# Reworking a minibinder for a Marinitoga nucleotidyltransferase domain, one mutation at a time

The target is a polymerase beta nucleotidyltransferase domain-containing protein from *Marinitoga*; the sequence used here may be one domain of it. The binder is a 94-residue minibinder.

Target sequence: MTFDIKEEYFNLIIKILKKHIQSCTIIIFGSRITGKSNEASDLDIAIDCGKKLDLITLFEIEEDFQDSNLPFRVDLIDWQRTSESFKNIILNNCMKIKI

Starting binder: GLRVERRSGSTFWAFRGDEPLFAVFLSRPLPNLDLDLLRRALEEVRALAPNPDDIGNVRFDGARNVARIRYFDGTAEILPALAPAIREIVRQLQ

Here is the predicted structure of the unmutated complex.
Amino acid sequence: MTFDIKEEYFNLIIKILKKHIQSCTIIIFGSRITGKSNEASDLDIAIDCGKKLDLITLFEIEEDFQDSNLPFRVDLIDWQRTSESFKNIILNNCMKIKI
Amino acid sequence: GLRVERRSGSTFWAFRGDEPLFAVFLSRPLPNLDLDLLRRALEEVRALAPNPDDIGNVRFDGARNVARIRYFDGTAEILPALAPAIREIVRQLQ
């Protein structure tokens, strides 16, 4: 399993997330973890804050990603809104980061 | 119906009254996009979506020629040929 993203982009992602949430686990999954990606591929992340995130908070995070200088899209899901079957798929091949 | 709030040239939020529903993104800014056109396109997305109440965001993508739905459990894509308002927004993005 390989996750390869420039440090400057990773730092910006974390900065945006920390602006809106704290004490959460960030779960990176999808093509950038499975090795089926390139530099233009979307970044798939799930946010686990222990309880459902307010929808406005999710919109604000997505808006900040949209308005950022990242050269790829960030697809964001709320772990607490995700089905058990999809959680199991994600957990088979993911990277977790506590923030 | 849907109420659409512009956040920027490429970001909008969709509501039912004051209830937030989902975010909307464009693949590039369209600062002059007609919000009534966008609302009609979002109604088309909801009509074509398999699970319209579970939509987290909608992306209109000119280069990929799709409207992409993000659910919390996956994605779906709507081809612009299926709906006239979606087709027009995607055309403006190209």
């Amino acid at each position: 399993m390989t996750f390869d993203i420039k440090e400057e982009y990773f730092n910006l992602i974390i900065k945006i997330l920390k602006k809106h949430i704290q004490s959460c686990t960030i779960i990176i999954f999808g093509s950038r973890i499975t090795g089926k990606s390139n530099e233009a591929s979307d970044l798939d992340i799930a946010i686990d804050c222990g309880k459902k995130l307010d929808l406005i908070t999710l919109f604000e995070i997505e808006e900040d990603f949209q308005d950022s200088n990242l050269p790829f899209r960030v697809d964001l899901i709320d772990w607490q809104r995700t089905s058990e079957s999809f959680k199991n798929i994600i957990l088979n091949n993911c990277m977790k980061i506590k923030i | 119906g849907l109420r659409v709030e512009r956040r920027s040239g490429s970001t909008f939020w969709a509501f039912r009254g004051d209830e937030p529903l989902f975010a909307v993104f464009l693949s590039r800014p369209l600062p002059n996009l007609d919000l009534d056109l966008l609302r009609r396109a979002l109604e088309e997305v909801r009509a074509l979506a398999p699970n319209p109440d579970d939509i987290g965001n909608v992306r209109f993508d000119g280069a990929r020629n799709v409207a992409r739905i993000r659910y919390f459990d996956g994605t779906a894509e709507i081809l612009p040929a299926l709906a006239p308002a979606i087709r027009e927004i995607v055309r403006q993005l190209q």

Every structure and every verdict on binding below was computed, not measured in a laboratory, so whether any of these designs really binds is unknown.

The site on the target has two characters. One helix presents a greasy face, with Leu55, Ile56, Leu58 and Phe59, running into a polar, acidic stretch with Glu60, Glu62, Glu63, Gln66 and Asp67. Beside it, strands carry Asp44, Asp75 and Ile77, and nearby loops add Arg73, Thr82 and Ser83.

The starting binder met the helix mainly with its second and third strands. Its Trp13, Phe15, Pro20 and Ala23 lay against the greasy face, while Arg7, Ser10 and Thr11 sat near target Glu63 and Gln66. Its fifth strand pointed Arg68 and Arg70 at the target's aspartates, and the loop after it placed Phe72 and Asp73 near target Arg81, Thr82 and Ser83.

Each design below changed one binder residue in the parent, meaning the best design so far. A mutation was carried forward only if the new design was predicted to bind better than the parent.

## D73E

D73E probably impaired binding, and the predicted loss was large. The parent stayed as it was. Asp73 sits in the loop after the fifth strand, where its side chain hydrogen-bonded to both the backbone and the side chain of target Ser83. Glu73 held no lasting contact, and the whole binder shifted on the target. Glutamate keeps the negative charge but is one carbon longer, so the likeliest reason is that the extra length did not suit this close contact with a serine.

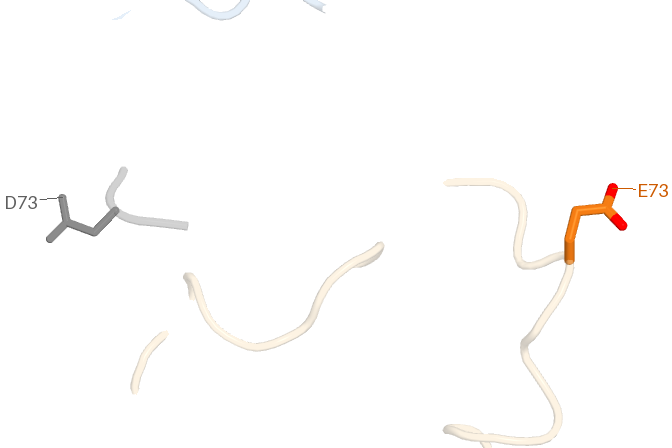
Close-up of D73E, with the old binder laid onto the new pose, the old side chain in gray and the new one in orange; no target residue is close enough to be drawn. Throughout, dashed lines are the polar contacts of just the one model drawn; the text goes by what most predictions agree on, which may be fewer bonds.

## F22M

The F22M substitution was predicted to be neutral with respect to affinity for the target, so the parent was kept. Phe22, on the third strand, only grazed target Phe59, and Met22 did the same. Both side chains are large and nonpolar, and at the fringe of the contact the exchange probably had little to act on.

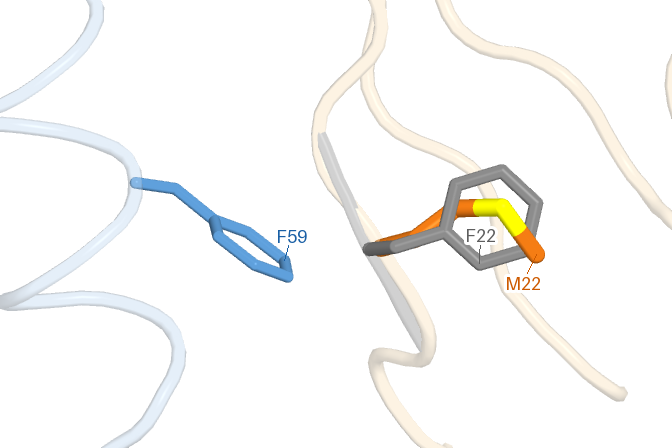
Close-up of F22M, with target Phe59 drawn.

## R64M

The R64M mutant was classed by the predictions as affinity-neutral, and the parent did not change. Arg64 lies in a loop, loosely near target Asp42. Methionine has no charge to offer an aspartate, and that faint contact vanished. Elsewhere, binder Arg70 lost its salt bridge with target Asp75, while Asp73 settled against target Thr82. Arg64 was probably too loosely placed for its charge to count for much.

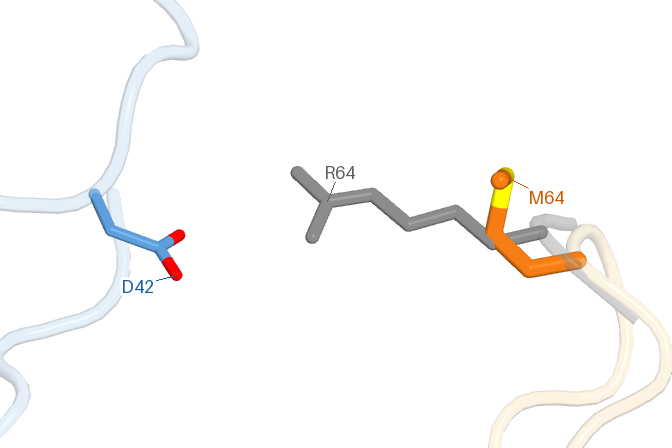
Close-up of R64M, with target Asp42 drawn.

## L26M

L26M probably made no difference to binding, by the same predictions, and was not carried forward. Leu26 is on the third strand, and it is its backbone, not its side chain, that hydrogen-bonded to target Gln66. Met26 kept that bond. The one other change was that binder Arg70 no longer lay against target Asp75. Swapping one flexible, nonpolar side chain for another seems to have been tolerated here.

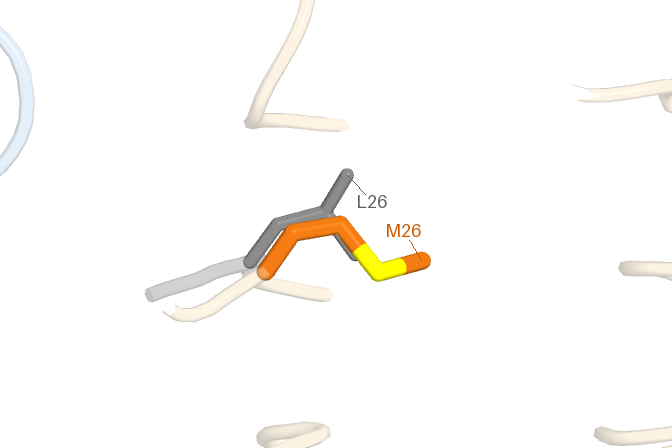
Close-up of L26M; no target residue is close enough to be drawn.

## S10I

The S10I substitution reduced predicted affinity for the target, so the parent stood. Ser10, in the loop before the second strand, hydrogen-bonded to target Gln66. Isoleucine's side chain cannot form hydrogen bonds, and Ile10 was left only brushing that glutamine. Three neighboring hydrogen bonds went too: Trp13 to target Glu63, and both the Leu26 backbone and Arg59 to Gln66. The likely reason is a greasy side chain placed where the target is polar.

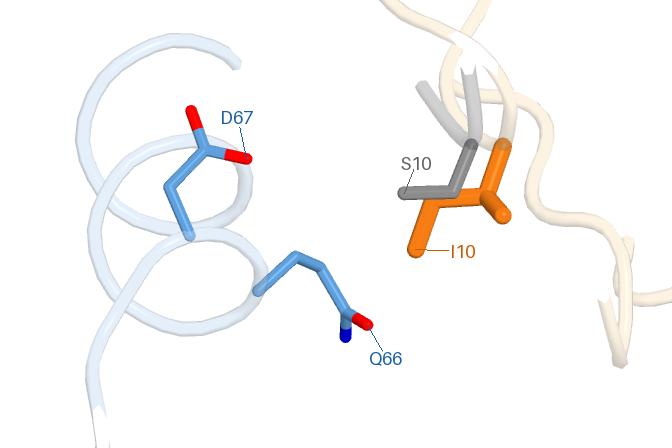
Close-up of S10I, with target Gln66 and Asp67 drawn.

## R7Y

The R7Y mutant was classed as affinity-reducing in the predictions, and the parent was retained. Arg7, in a loop near the start of the binder, lay against target Glu63 and formed a salt bridge with it. Tyr7 still lay against Glu63, but without a positive charge it could not keep the salt bridge. Phe72 gained contact with target Leu55, and the Asp73 backbone bonded to that of Ser83, yet Trp13 lost its hydrogen bond to Glu63. Losing a positive charge beside an acidic residue is the simplest explanation.

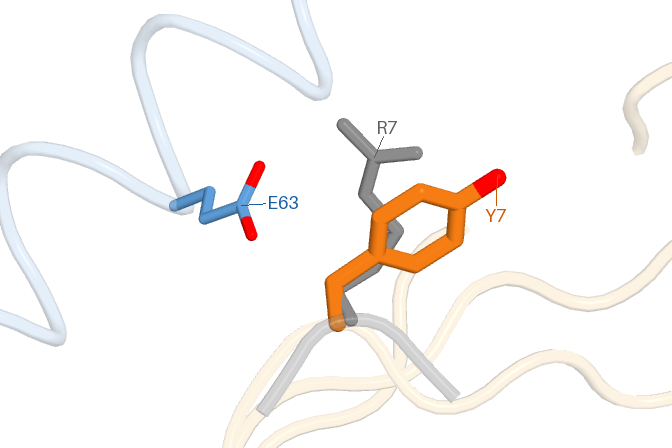
Close-up of R7Y, with target Glu63 drawn.

## P50E

P50E probably improved binding, according to the predictions, and the design carrying it became the new parent. Residue 50 is in a loop away from the interface, and neither proline nor glutamate touched the target. The changes appeared elsewhere. Binder Phe72 moved from target Ile77 and Asp78 toward Leu55, and the Asp73 side chain gave up its hydrogen bond to the Ser83 backbone. That is as much lost as gained, so the contacts do not explain the improvement.

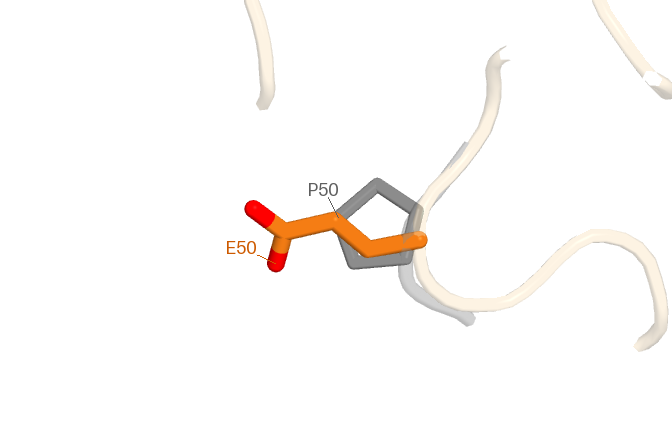
Close-up of P50E; no target residue is close enough to be drawn.

## G74W

The G74W substitution greatly reduced predicted affinity for the target, and the P50E design remained the parent. Gly74 begins the sixth strand, loosely near target Ile77 and Phe86. Trp74 made no lasting contact, and the binder shifted. Arg70 swapped its salt bridge with target Asp44 for one with Glu62, while the hydrogen bonds from Asn57 to Glu62 and from Arg59 to Gln66 were lost. Tryptophan is the bulkiest residue and glycine the smallest, so there was probably no room for the new side chain.

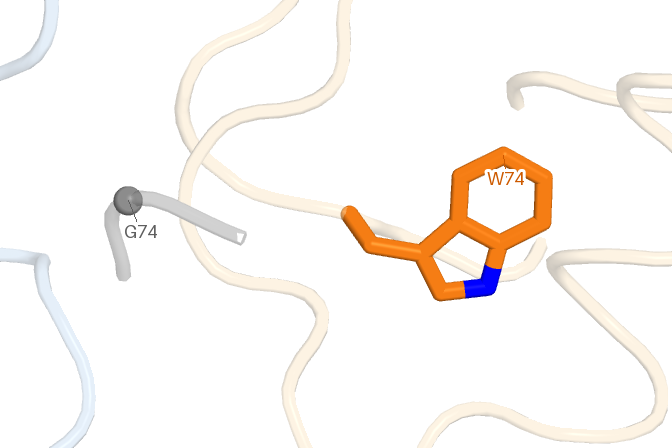
Close-up of G74W, with the old binder laid onto the new pose; no target residue is close enough to be drawn.

## W13Y

The W13Y mutant was classed as strongly affinity-reducing, again by prediction, and the parent stayed in place. Trp13, on the second strand, lay against target Ile56, Phe59 and Glu60 and hydrogen-bonded to Glu63. Tyr13 kept most of this, including the hydrogen bond, and lost only the contact with Glu60. Farther away, Arg59 lost its hydrogen bond to Gln66 and Arg70 its salt bridge with Asp44. Those losses point the right way, but the contacts at position 13 itself do not account for so large a drop.

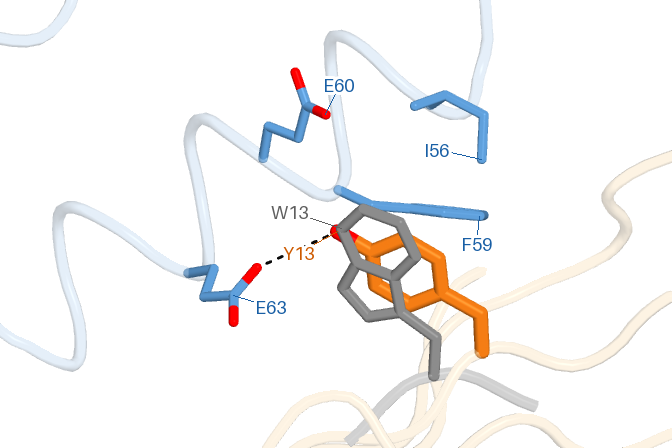
Close-up of W13Y, with target Ile56, Phe59, Glu60 and Glu63 drawn.

## W13F

W13F probably improved binding, in the model's estimate, and the design with both P50E and W13F became the parent. Phe13 kept the contacts with target Ile56, Phe59 and Glu60 but gave up the hydrogen bond to Glu63. In exchange, Arg7 formed a salt bridge with Glu60 and Arg59 one with Asp75. Phenylalanine is tyrosine without the hydroxyl, so the contrast with W13Y suggests that a purely nonpolar ring suits this spot better than one with a polar tip.

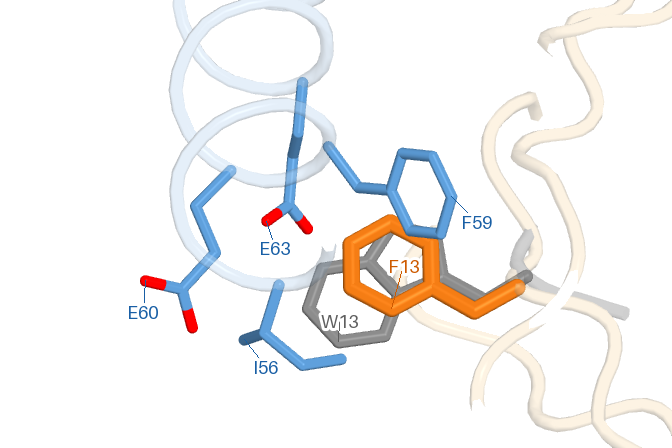
Close-up of W13F, with target Ile56, Phe59, Glu60 and Glu63 drawn.

## D73E on the new parent

Repeated on the new parent, the D73E substitution reduced predicted affinity for the target, and it was again left out. Here Asp73 met target Ser83 backbone to backbone. Glu73 hydrogen-bonded to Ser83 through its side chain instead and reached over to Phe86. Around it, Arg59 lost its salt bridge with Asp75, and Phe72 its contact with Leu55. The loss was smaller than the first time, but extra length was again the only chemical difference, and it probably disturbed the loop's fit.

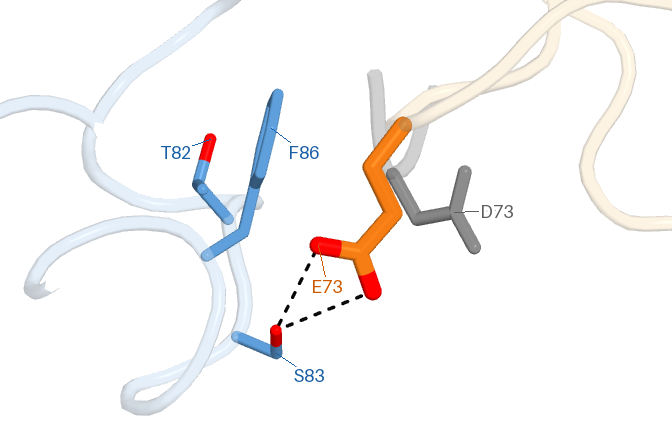
Close-up of D73E on the new parent, with the old binder laid onto the new pose and target Thr82, Ser83 and Phe86 drawn.

## T11V

The T11V mutant was classed as strongly affinity-reducing by the predictions, leaving the parent unchanged. Thr11, on the second strand, lay against target Glu63, and so did Val11. Even so, the binder shifted, and three polar contacts were lost: Asn57 with Glu62, Arg59 with Asp75, and Arg70 with Asp44. Valine is close to threonine in size but lacks its hydroxyl, so the likely fault is lost polarity beside an acidic residue.

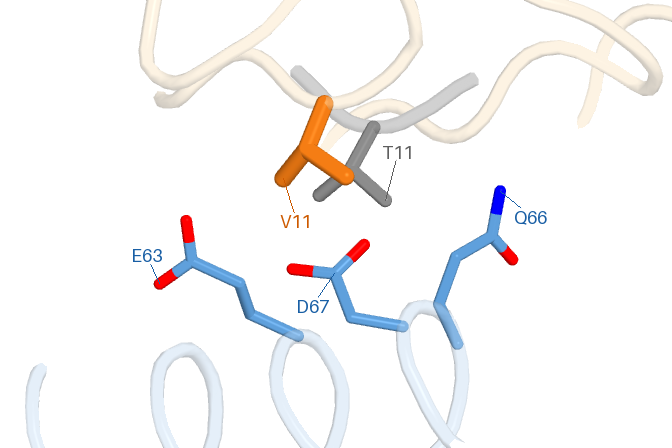
Close-up of T11V, with target Glu63, Gln66 and Asp67 drawn.

## A23S

A23S probably impaired binding, on the computed evidence, and the parent was kept. Ala23, on the third strand, lay against target Phe59. Ser23 stayed there and even added a hydrogen bond to Glu62. Meanwhile Arg59 lost its salt bridge with Asp75, and Phe72 came away from Leu55 and Phe59. One reading is that a polar hydroxyl sits poorly against an aromatic ring, and that the new hydrogen bond did not make up for it.

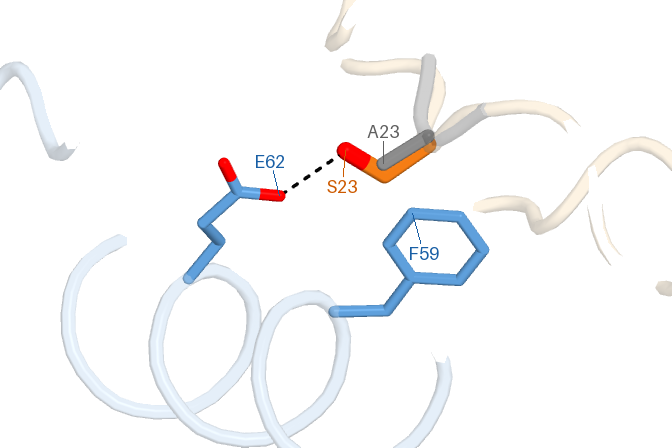
Close-up of A23S, with target Phe59 and Glu62 drawn.

## G74F

The G74F substitution greatly reduced predicted affinity for the target, so Gly74 stayed. As with tryptophan, the new side chain found no lasting contact and the binder shifted. Arg7 lost its salt bridge with target Glu60 and its contact with Glu63, and Arg70 lost its salt bridge with Asp44. Two large aromatic residues have now failed in the predictions here, which again suggests a lack of space.

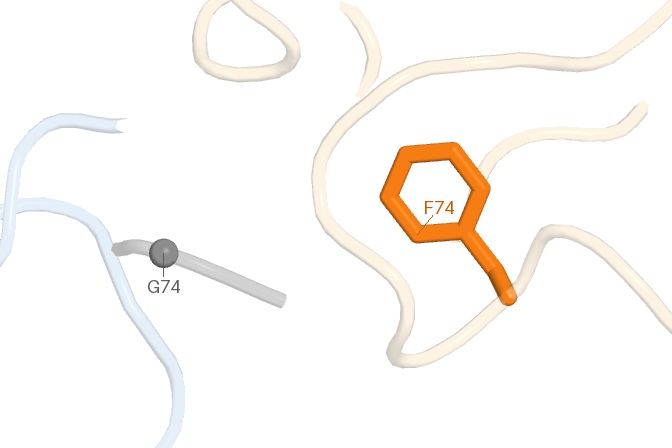
Close-up of G74F, with the old binder laid onto the new pose; no target residue is close enough to be drawn.

## L26V

The L26V mutant was classed as affinity-neutral by the predictions and was not carried forward. The backbone hydrogen bond from residue 26 to target Gln66 survived. Ser10 gained a hydrogen bond to Asp67 and binder Asp61 a salt bridge with target Arg73, while Arg59 lost its own with Asp75. Valine is nonpolar like leucine and a little smaller, a modest change that was apparently absorbed.

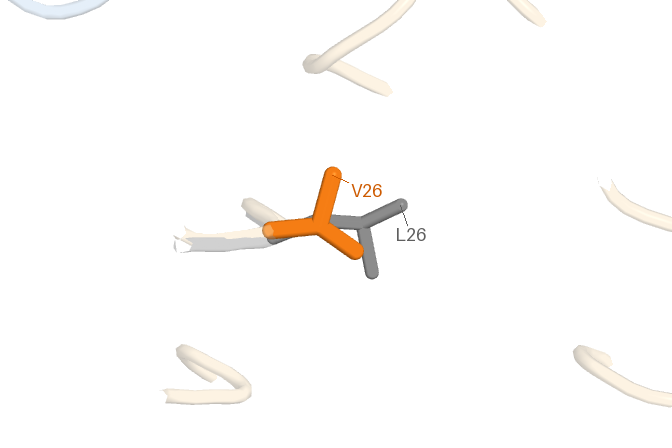
Close-up of L26V; no target residue is close enough to be drawn.

## R70K

R70K probably impaired binding, by the model's reckoning, and the parent kept its arginine. Arg70, on the fifth strand, formed salt bridges with both Asp44 and Asp75 of the target and lay against Ile77. Lys70 only hovered near Asp75, Leu76 and Ile77. Nearby, Ser10 lost its hydrogen bond to Gln66 and Arg59 its salt bridge with Asp75. Lysine is also positive, but its smaller charged group is probably less able to serve two aspartates at once.

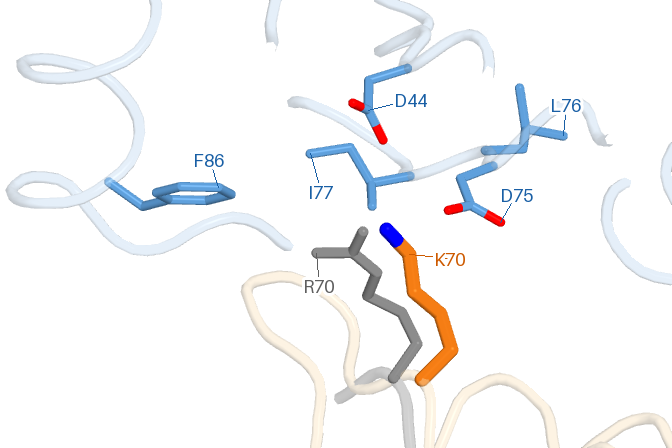
Close-up of R70K, with target Asp44, Asp75, Leu76, Ile77 and Phe86 drawn.

## L26A

The L26A substitution was predicted to be neutral with respect to affinity for the target, and the parent stood. Ala26 kept the backbone hydrogen bond to Gln66, and no other contact changed. Since alanine removes most of the leucine side chain, that side chain probably contributed little to binding.

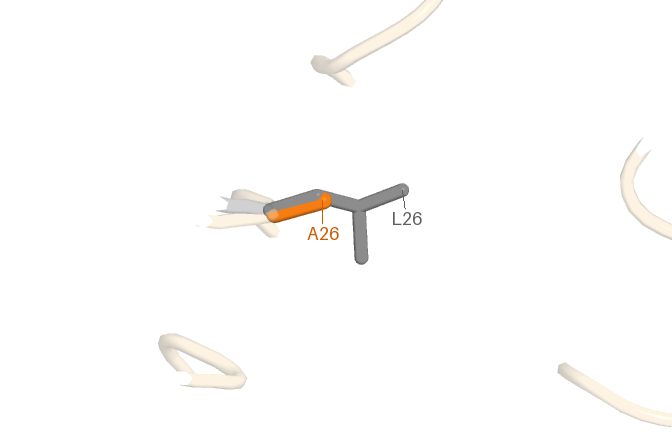
Close-up of L26A; no target residue is close enough to be drawn.

## F72T

The F72T mutant was classed as affinity-reducing, once more by prediction, and was set aside. Phe72, in the loop after the fifth strand, lay against target Leu55, Phe59 and Arg81. Thr72 merely skirted Arg81 and Thr82. Threonine is small and partly polar, so it probably could not replace the broad nonpolar surface of the aromatic ring.

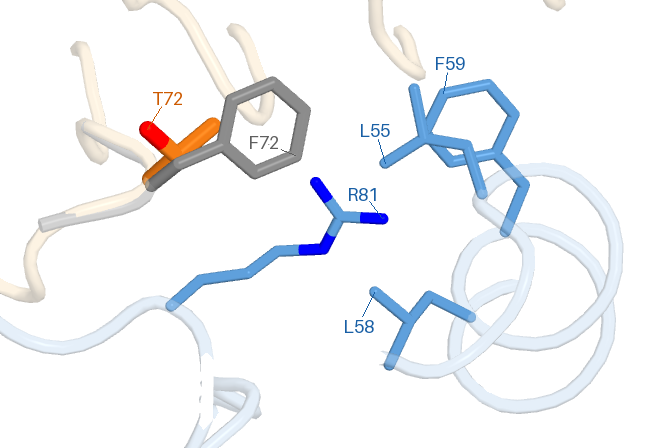
Close-up of F72T, with target Leu55, Leu58, Phe59 and Arg81 drawn.

## L26F

L26F probably impaired binding, with a large predicted loss, so the parent kept Leu26. The backbone hydrogen bond to Gln66 held, and Phe72 picked up a contact with Glu62. But Phe72 also left Arg81, Arg70 left Ile77, and the backbone bond between Asp73 and Ser83 broke. Methionine, valine and alanine had all been tolerated here, so the rigid bulk of phenylalanine is the likely problem, though the contacts do not show where it interferes.

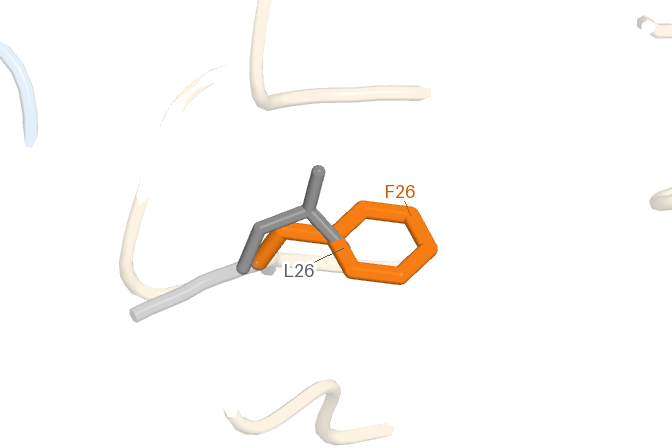
Close-up of L26F; no target residue is close enough to be drawn.

## The final design

The best design overall was the one carrying P50E and W13F, and it was predicted to bind far better than the starting binder.

Final binder: GLRVERRSGSTFFAFRGDEPLFAVFLSRPLPNLDLDLLRRALEEVRALAENPDDIGNVRFDGARNVARIRYFDGTAEILPALAPAIREIVRQLQ

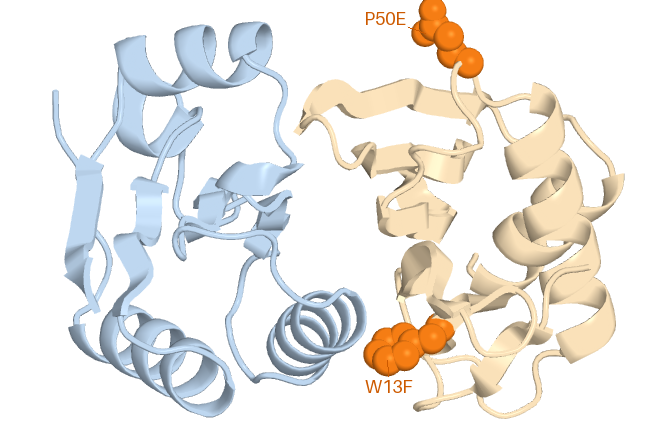
The whole final complex, with the target in pale blue, the binder in pale orange, and the side chains that differ from the start as orange spheres.

## What this target wants from a binder

The predictions favor a binder that matches the site's two characters. Against the greasy face of the target's helix, around Ile56 and Phe59, they favor a nonpolar aromatic at position 13, where phenylalanine did better than tryptophan and tyrosine did much worse. They also favor phenylalanine over threonine at position 72, and small, nonpolar alanine over serine at position 23.

Near the target's acidic residues, they favor positive charge. Arginine did better than tyrosine at position 7, facing Glu60 and Glu63, and better than lysine at position 70, facing Asp44 and Asp75. Charge alone was therefore not enough at position 70. At the edge of the binder, around Glu63 and Gln66, small side chains with a hydroxyl were favored: serine over isoleucine at position 10, and threonine over valine at position 11.

Some places leave little room. Position 74 is best left as glycine rather than given a large aromatic, and aspartate at position 73 was preferred to the longer glutamate on both parents. Position 26 works through its backbone and tolerated several nonpolar side chains, but not phenylalanine. Positions 22 and 64 each accepted the single change tried, a methionine.

P50E is the reminder to stay modest. It was predicted to help without touching the target, and the contacts do not say why.